The target is a TPR repeat protein from Sphingobacterium.

Target sequence: MGLHAKLRDAKRAEKDGKFEEAIQCYRSALKQDPLNIQAYSRLMVIFRKQKDYRSELKIINRAIENYQYVQTHHPGNRDPSSLKSATKELAQKLGLLDEKGAPVFQADHLSKWIKRAGTVQKKMS

Starting binder sequence: SLLELVEEFAGDEKEEFFLLEARALFPEEISEEEIKKAFKDFVDLMRRILKEGKAKTPEEAAKALAEYVKKKGMSKELAALYAMGFAGAFENQ

In silico complex, binder last:
Amino acid sequence: MGLHAKLRDAKRAEKDGKFEEAIQCYRSALKQDPLNIQAYSRLMVIFRKQKDYRSELKIINRAIENYQYVQTHHPGNRDPSSLKSATKELAQKLGLLDEKGAPVFQADHLSKWIKRAGTVQKKMS
Amino acid sequence: SLLELVEEFAGDEKEEFFLLEARALFPEEISEEEIKKAFKDFVDLMRRILKEGKAKTPEEAAKALAEYVKKKGMSKELAALYAMGFAGAFENQ
């Protein structure tokens, strides 16, 4: 079964109130696509509504870990100095850097997940 | 060559990393289908720029890309995806 069909089946199960079925479908989707934001977001909501804080924290931490892994791992290594300069120039010309040279866009849901994980940990104390 | 770097970037593994990074930046602003289209369009554009001899260095390629993005009036979100593609193709990924 393809990723799209798994997500469709999960959404339908969730809409019908079949939460255990929905959880299994979303987890199956995450096995195929470990960074599927929709699956993570829906699992977080389901566990939160069930007040299953242990499962909610587990899925939040997995999402954080997988997104941080992508941000920190780069395939290969090349002469970076000239290429990084060209990338910075491109970003500057396109208005993608602020006045201090920092990116205008930053990953928003990662910070939301980190904040929520802290909240959930407090609820489990 | 620059063209060889673009062809290496066009592979499925790099598209997967591009999709993941783009979803982290724009979780609700740009659909997955739009991100996949932007990846393909970026690759096709860089192929054209390089095959036509319009750029021989990364700096010239960046300039040509910036001119195209500005001429098309792309949103800043879409422009960011093209800049990500540039970084992915020409920086070590």
């Amino acid at each position: 079964m393809g990723l799209h069909a798994k997500l469709r089946d999960a959404k339908r199960a969730e809409k019908d109130g079949k939460f255990e079925e929905a959880i299994q479908c979303y987890r199956s989707a995450l096995k195929q696509d470990p960074l599927n934001i929709q699956a993570y977001s829906r699992l977080m909501v389901i566990f939160r509504k069930q007040k299953d804080y242990r499962s909610e924290l587990k899925i939040i931490n997995r999402a954080i870990e997988n997104y941080q892994y992508v941000q920190t791992h780069h395939p290969g290594n090349r002469d970076p100095s000239s290429l990084k300069s060209a990338t910075k120039e491109l970003a500057q010309k396109l208005g993608l850097l602020d006045e201090k040279g920092a990116p205008v866009f930053q990953a928003d849901h990662l910070s939301k997940w980190i904040k929520r994980a802290g909240t959930v940990q407090k609820k489990m104390s | 060559s620059l063209l060889e770097l673009v062809e290496e970037f066009a592979g499925d593994e790099k598209e997967e990393f591009f999709l993941l990074e783009a979803r982290a930046l724009f979780p609700e602003e740009i659909s997955e289908e739009e991100i996949k289209k932007a990846f393909k369009d970026f690759v096709d554009l860089m192929r054209r720029i390089l095959k036509e001899g319009k750029a021989k260095t990364p700096e010239e390629a960046a300039k040509a890309l910036a001119e195209y993005v500005k001429k098309k009036g792309m949103s800043k979100e879409l422009a960011a995806l093209y800049a990500m593609g540039f970084a992915g193709a020409f920086e070590n990924q």

All structures and effects are computed rather than measured, and each effect reflects how a structure prediction model rates the interface.

## Design 1

Glu91Gln leaves predicted affinity essentially unchanged, so the starting binder remains the template. In a binder loop, Glu91 packs against target Lys84 and Thr87 and hydrogen-bonds to Thr87. Neutral glutamine only grazes this region, but the pose shifts and binder Glu21 gains a hydrogen bond to target His74, possibly compensating.

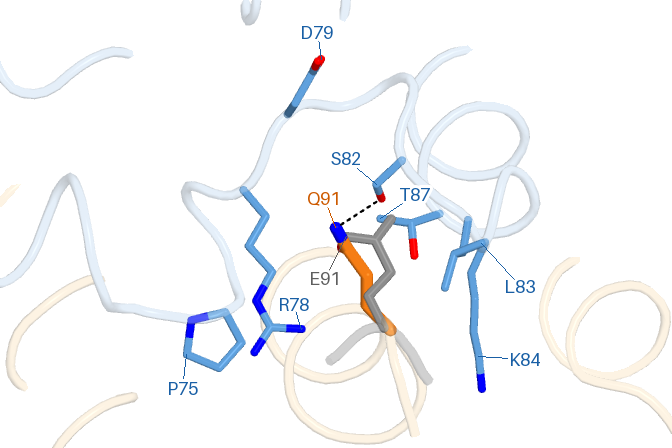
Glu91Gln near target Lys84 and Thr87, with the old side chain gray, the new one orange and target residues blue. These views use one predicted model apiece and draw its polar contacts as dashes; a bond that most other predictions lack is treated as absent in the text.

## Design 2

Glu28Trp is predicted to improve binding and becomes the template. The loop glutamate has no steady partner, whereas tryptophan lies against target Ile37 and Ser41, probably covering nonpolar surface with its broad ring. The pose also shifts, bringing binder Phe17 onto target His74 and Pro75.

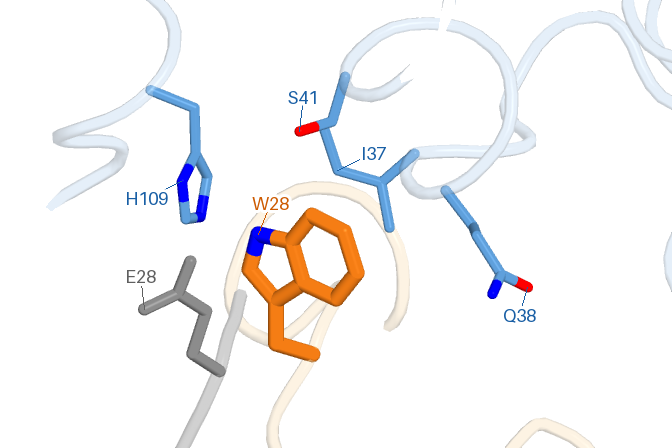
Glu28Trp with target Ile37, Gln38, Ser41 and His109.

## Design 3

Leu25Asn/Gly88Gln/Asn92Ser ranks lower and is discarded. In the template, Leu25 of helix 2 rests on target Phe105 and Gln106, Asn92 touches target Gly76, and Gly88 has no stable contact. Losing leucine's hydrophobic packing could be costly, but the variant has no reliable pose to inspect.

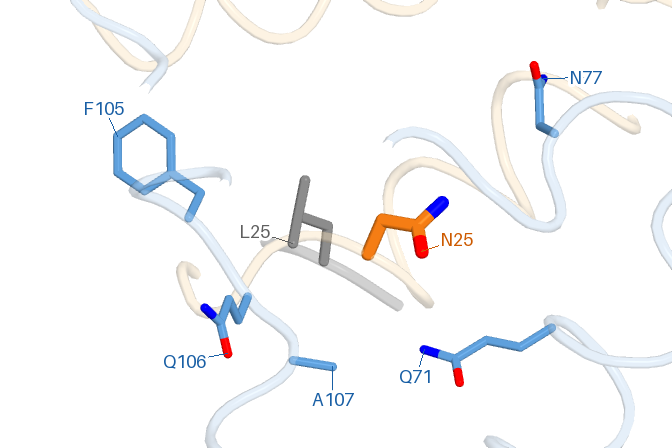
Leu25Asn near target Phe105 and Gln106, laid onto the template's pose.

## Design 4

With Phe17Ala/Glu21Ala/Asn92Pro, predicted affinity rises, and all three substitutions enter the template. Ala17 gives up the ring's packing on target His74 and Pro75 but keeps a backbone hydrogen bond to His74. Ala21 packs against that histidine, which glutamate only brushed, while Pro92 leaves target Gly76 and grazes Arg78. Binder Pro27 also gains contact with target Tyr67. Smaller side chains may seat helix 2 better, although their contribution cannot be separated from the proline's.

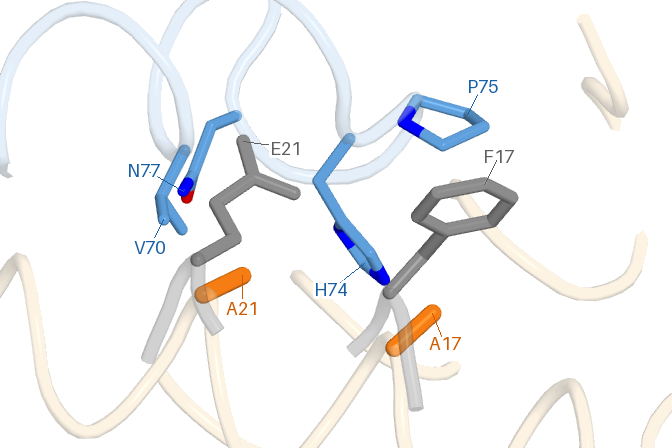
Glu21Ala and Phe17Ala with target Val70, His74 and Pro75.

## Design 5

Glu91Asp makes no appreciable difference to predicted binding and is not retained. The shorter acid keeps the hydrogen bonds to target Thr87 and the Lys84 backbone, and its own backbone bonds to target Arg78. The loss of binder Ala17's bond to target His74 may offset this gain.

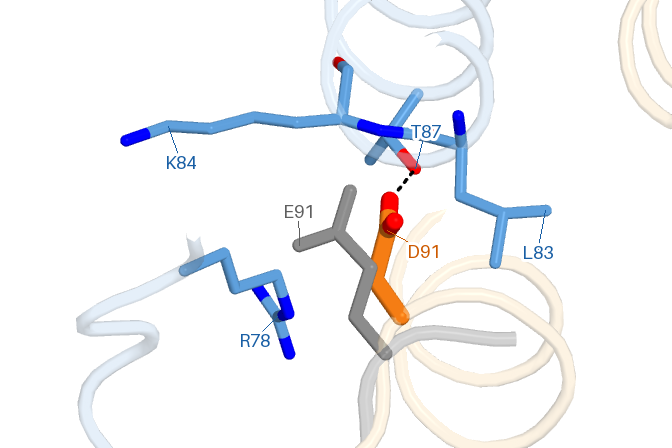
Glu91Asp with target Arg78, Lys84 and Thr87.

## Design 6

Ala17Phe/Ala21Glu/Trp28Glu is predicted to destabilize the complex greatly, and the template stands. Of these restored starting residues, Phe17 moves to target Tyr69 and His73, and Glu21 to Val70 and Gly76, both leaving His74. Glu28 scarcely reaches target Ile37. Binder Ala24 also loses its backbone bond to target His109, suggesting that helix 2 sits less well.

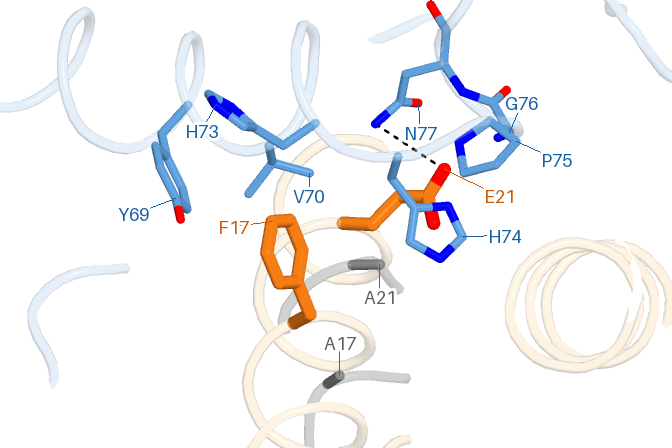
Ala21Glu and Ala17Phe with target Tyr69, Val70, His73, His74 and Gly76.

## Design 7

Ala17Trp/Pro27Leu/Glu59Ala is much less likely to bind, by the model, and is dropped. It adds bulk beside target His74, replaces a rigid proline nestled among target Ile37, Tyr67 and His109, and shortens a side chain resting on target Ala86. No dependable pose emerges to show which matters most.

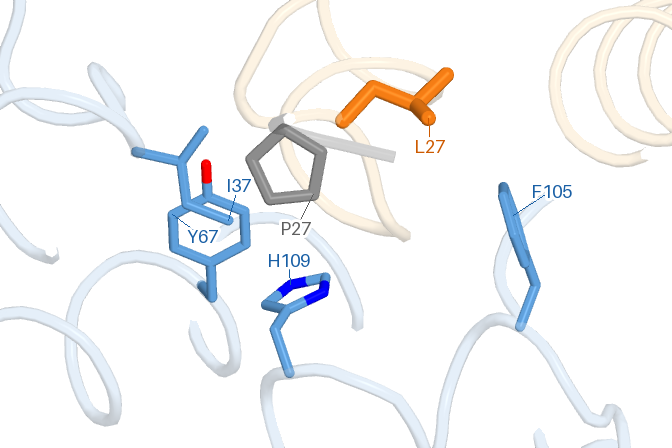
Pro27Leu with target Ile37, Tyr67 and His109.

## Design 8

Ala79Met/Ala83Gln/Glu91Asp ranks level with the template, which is kept. In helix 5, Met79 touches target Leu94 as alanine did, and Gln83 packs against target Leu90, Ala91 and Leu96, which alanine hardly reached. Asp91 forms a salt bridge with target Arg78 but loses the hydrogen bonds to Lys84 and Thr87, so gains and losses may cancel.

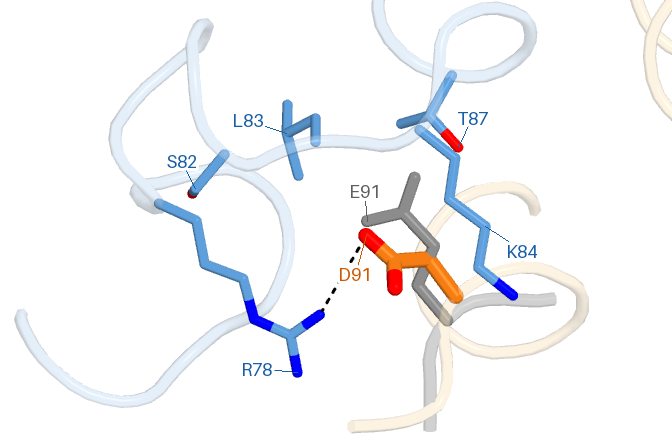
Glu91Asp with target Arg78, Lys84 and Thr87.

## Design 9

For Ala83Gln alone, predicted affinity falls sharply, and the substitution is set aside. Glutamine again reaches target Leu90, Ala91 and Leu96, and it hydrogen-bonds to the backbone of Thr87 and Ala91. However, binder residues 24, 27 and 28 lose contacts with target His109, Tyr67 and Ser41, respectively. A good local fit apparently comes at a cost elsewhere.

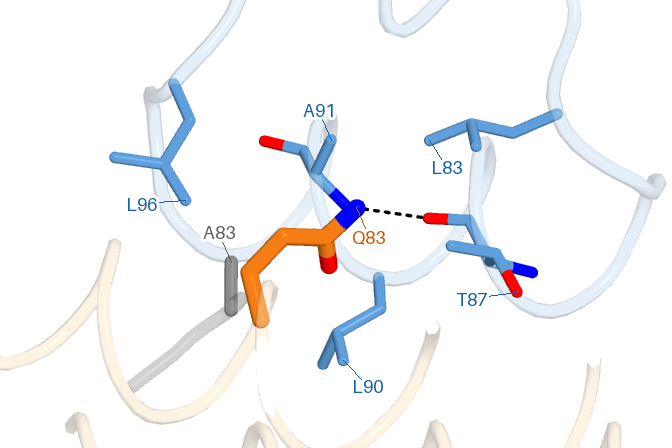
Ala83Gln with target Thr87, Leu90, Ala91 and Leu96.

## Design 10

Trp28Glu is predicted to impair binding, so tryptophan stays. Glutamate still touches target Ile37 but not Ser41, and binder Ala24 loses its bond to target His109. This isolated reversal supports the inference that a large ring suits the patch better than a flexible acid.

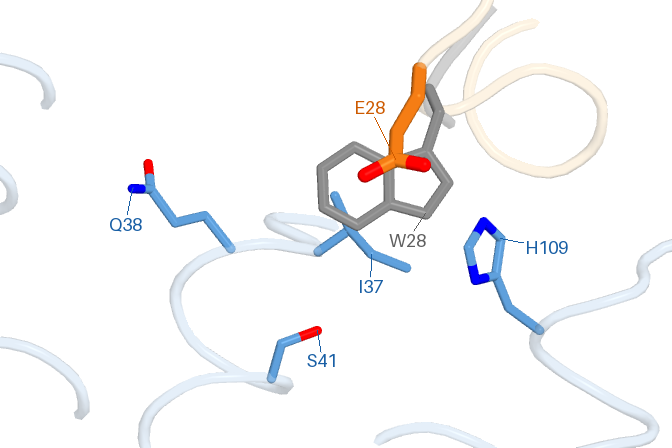
Trp28Glu with target Ile37, Ser41 and His109.

## Design 11

Phe18Leu/Met84Leu/Glu91Arg ranks far lower and is not adopted. Leu18 trades a glancing contact with target His74 for packing on Pro75, and Leu84 loses methionine's light touch on target Gly76. Arg91 forfeits the hydrogen bonds to target Lys84 and Thr87 and approaches the likewise positive Arg78. Repulsion is a plausible cause, though it is not tested alone.

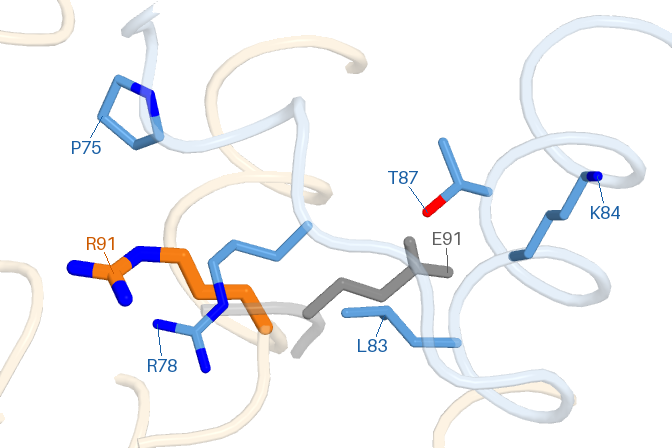
Glu91Arg with target Pro75, Arg78, Lys84 and Thr87.

## Design 12

Arg23Lys/Glu59Phe/Lys76Ile is predicted to impair binding severely, leaving the template in place. Lys23 preserves the salt bridge to target Asp33, Phe59 extends from target Ala86 to Ser85 and Glu89, and Ile76 adds target Leu96 to its Phe105 contact. These local changes do not explain the result, but binder residues 24, 27 and 28 lose packing on target Val70, Tyr67 and Ile37.

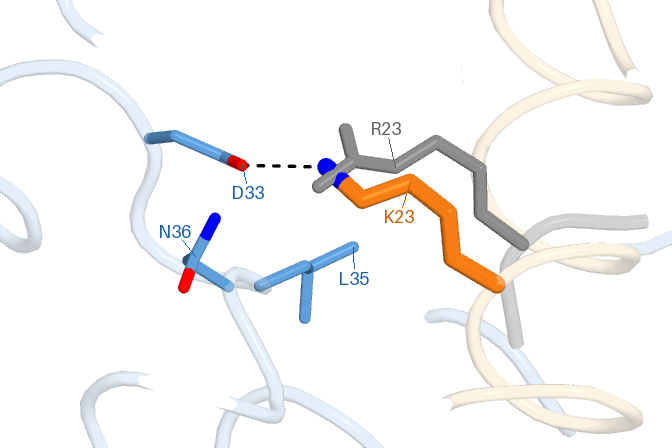
Arg23Lys with target Asp33, Leu35 and Asn36.

## Design 13

Gly88Ala is predicted to be neutral and is not carried forward. Neither residue holds a steady target contact from this helix 5 position. Nearby, binder Ala87 gains packing on target Thr87, while Glu91 loses its bond to the target Lys84 backbone.

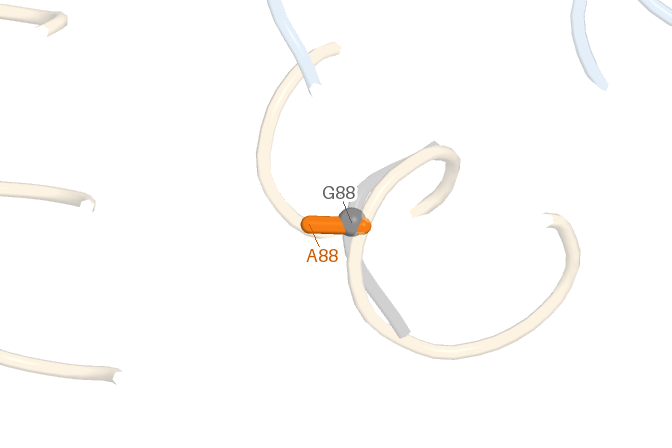
Gly88Ala, with no target residue close enough to draw.

## Design 14

Ala21Glu/Phe26Leu/Glu91Lys is far less likely to bind, by the model, and is discarded. The template's Ala21 packs on target His74, Phe26 on target Phe105, and Glu91 beside target Lys84. Added bulk, a lost aromatic ring or a reversed charge could each be responsible, and the pose is too uncertain to distinguish them.

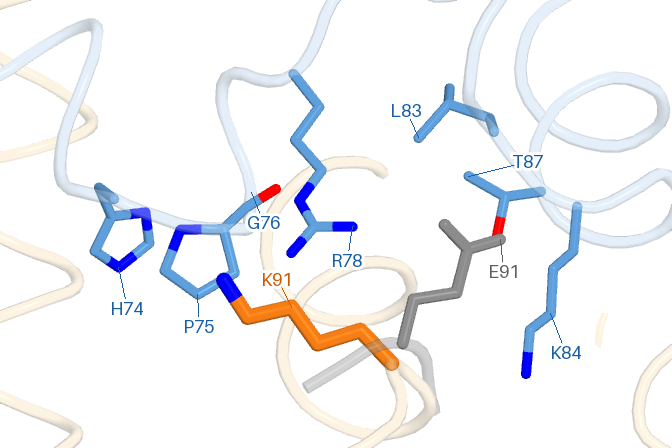
Glu91Lys near target Arg78, Lys84 and Thr87, laid onto the template's pose.

## Design 15

Predicted affinity holds steady with Ala79Met, and the template keeps alanine. Both side chains pack against target Leu94, and the longer methionine finds no additional partner.

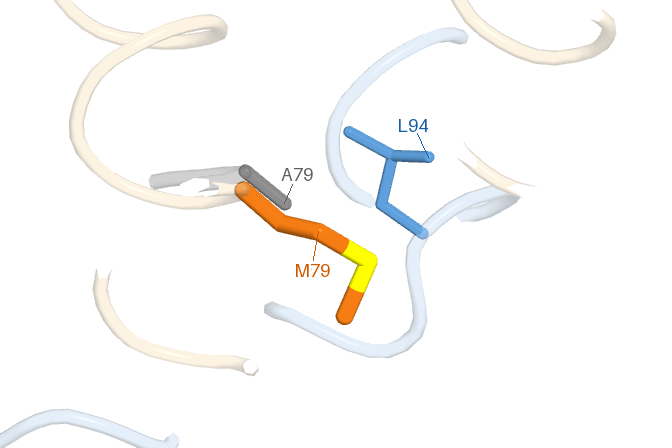
Ala79Met with target Leu94.

## Design 16

Ala24Ser/Ala83Gln/Glu91Asp is predicted to stabilize the complex greatly and becomes the template. Ser24 leaves target Tyr67, keeps the Val70 packing and His109 backbone bond, and adds a backbone bond to Gln71. Gln83 makes the same contacts as in design 9. Asp91 now combines the salt bridge to target Arg78 with hydrogen bonds to Lys84 and Thr87. Binder Arg23 also engages target Leu35, and Leu25 moves from target Phe105 to Asn77.

Gln83 and Asp91 bring no predicted gain singly, or together alongside Met79. Ser24 may therefore enable the combination, but it is never tested alone.

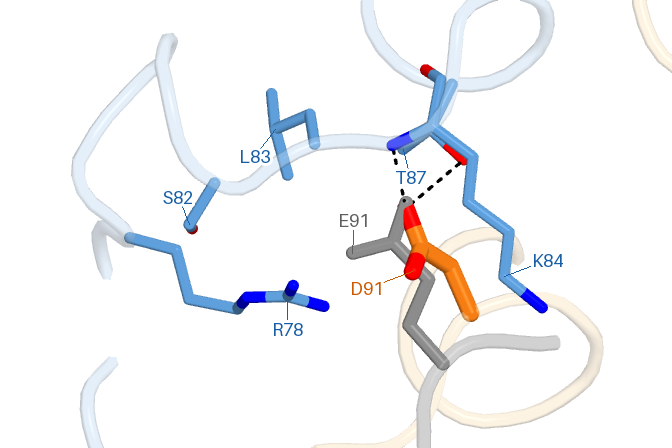
Glu91Asp with target Arg78, Lys84 and Thr87.

## Design 17

Glu59Ala causes predicted affinity to fall steeply, so glutamate is retained. Glu59 in helix 4 packs against target Ala86, which alanine barely reaches. Binder residues 17, 23 and 25 also lose packing on target His74, Leu35 and Asn77. Glutamate may help hold the overall pose, since its one local contact hardly explains so large an effect.

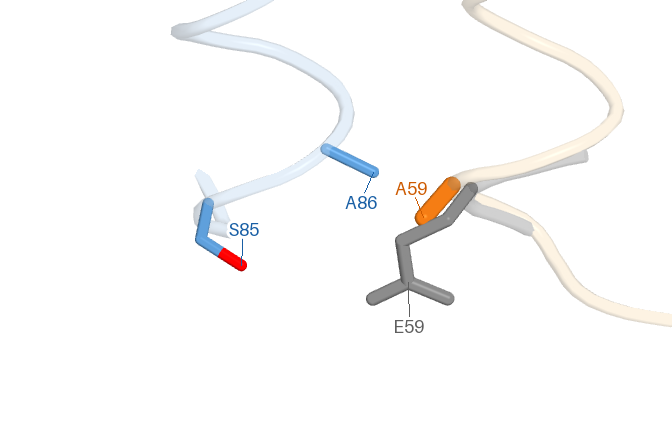
Glu59Ala with target Ser85 and Ala86.

## Design 18

Leu20Arg/Leu25Ile/Leu65Val ranks much lower and is not kept. Arg20 leaves target His74 for Leu35 and Val70, while Ile25 and Val65 maintain the leucines' contacts with target Asn77 and Leu90. Binder Ala17 also loses His74, and Pro27 loses target Tyr67. Disturbed packing along helix 2 is a possible cause, but no substitution is isolated.

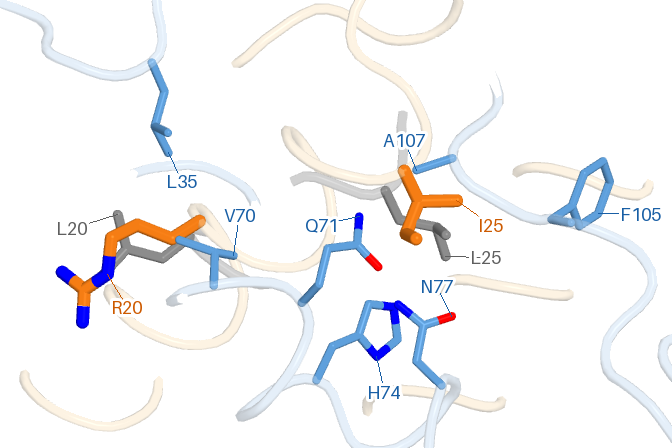
Leu25Ile and Leu20Arg with target Leu35, Val70, His74 and Asn77.

## Final design and target preferences

Design 16 is the best overall, ranking far above the starting binder with a confidently predicted interface.

Final binder sequence: SLLELVEEFAGDEKEEAFLLAARSLFPWEISEEEIKKAFKDFVDLMRRILKEGKAKTPEEAAKALAEYVKKKGMSKELAALYQMGFAGAFDPQ

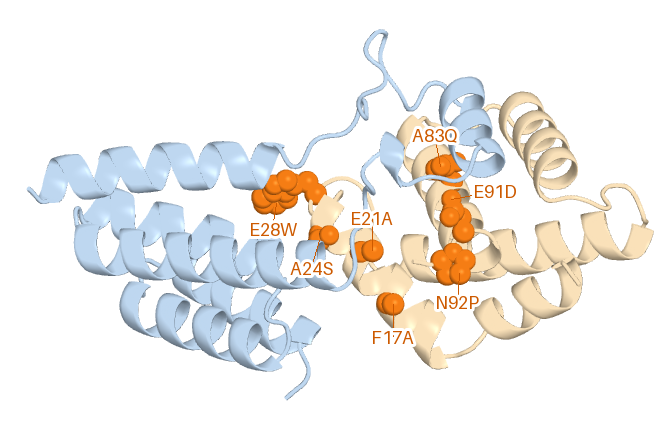
The final complex, with the target pale blue, the binder pale orange and side chains that differ from the start as orange spheres.

The predictions favor a large aromatic residue at binder position 28, against target Ile37 and Ser41, and Glu59 over alanine beside target Ala86. Both preferences rest on single substitutions. Grouped substitutions suggest small side chains at 17 and 21 beside target His74, introduced with Pro92, and Ser24 together with Gln83 and Asp91. An acid at 91 suits target Arg78, Lys84 and Thr87, although glutamine is tolerated in the starting binder.

Other modelled contacts call for a positive residue at binder position 23, facing target Asp33, and nonpolar residues at 26 and 27, against target Phe105 and Tyr67. Binder Leu65, Val69, Ala80 and Phe86 cover target Leu90, Leu94 and Leu96, though their individual importance is untested.

The predictions disfavor Gln83 on its own and, less certainly, positive charge at 91 or renewed bulk at 17 and 21. Enlarging residue 79 or 88 offers no computed benefit. New local contacts often fail to raise predicted affinity when helix 2 and the following loop lose theirs.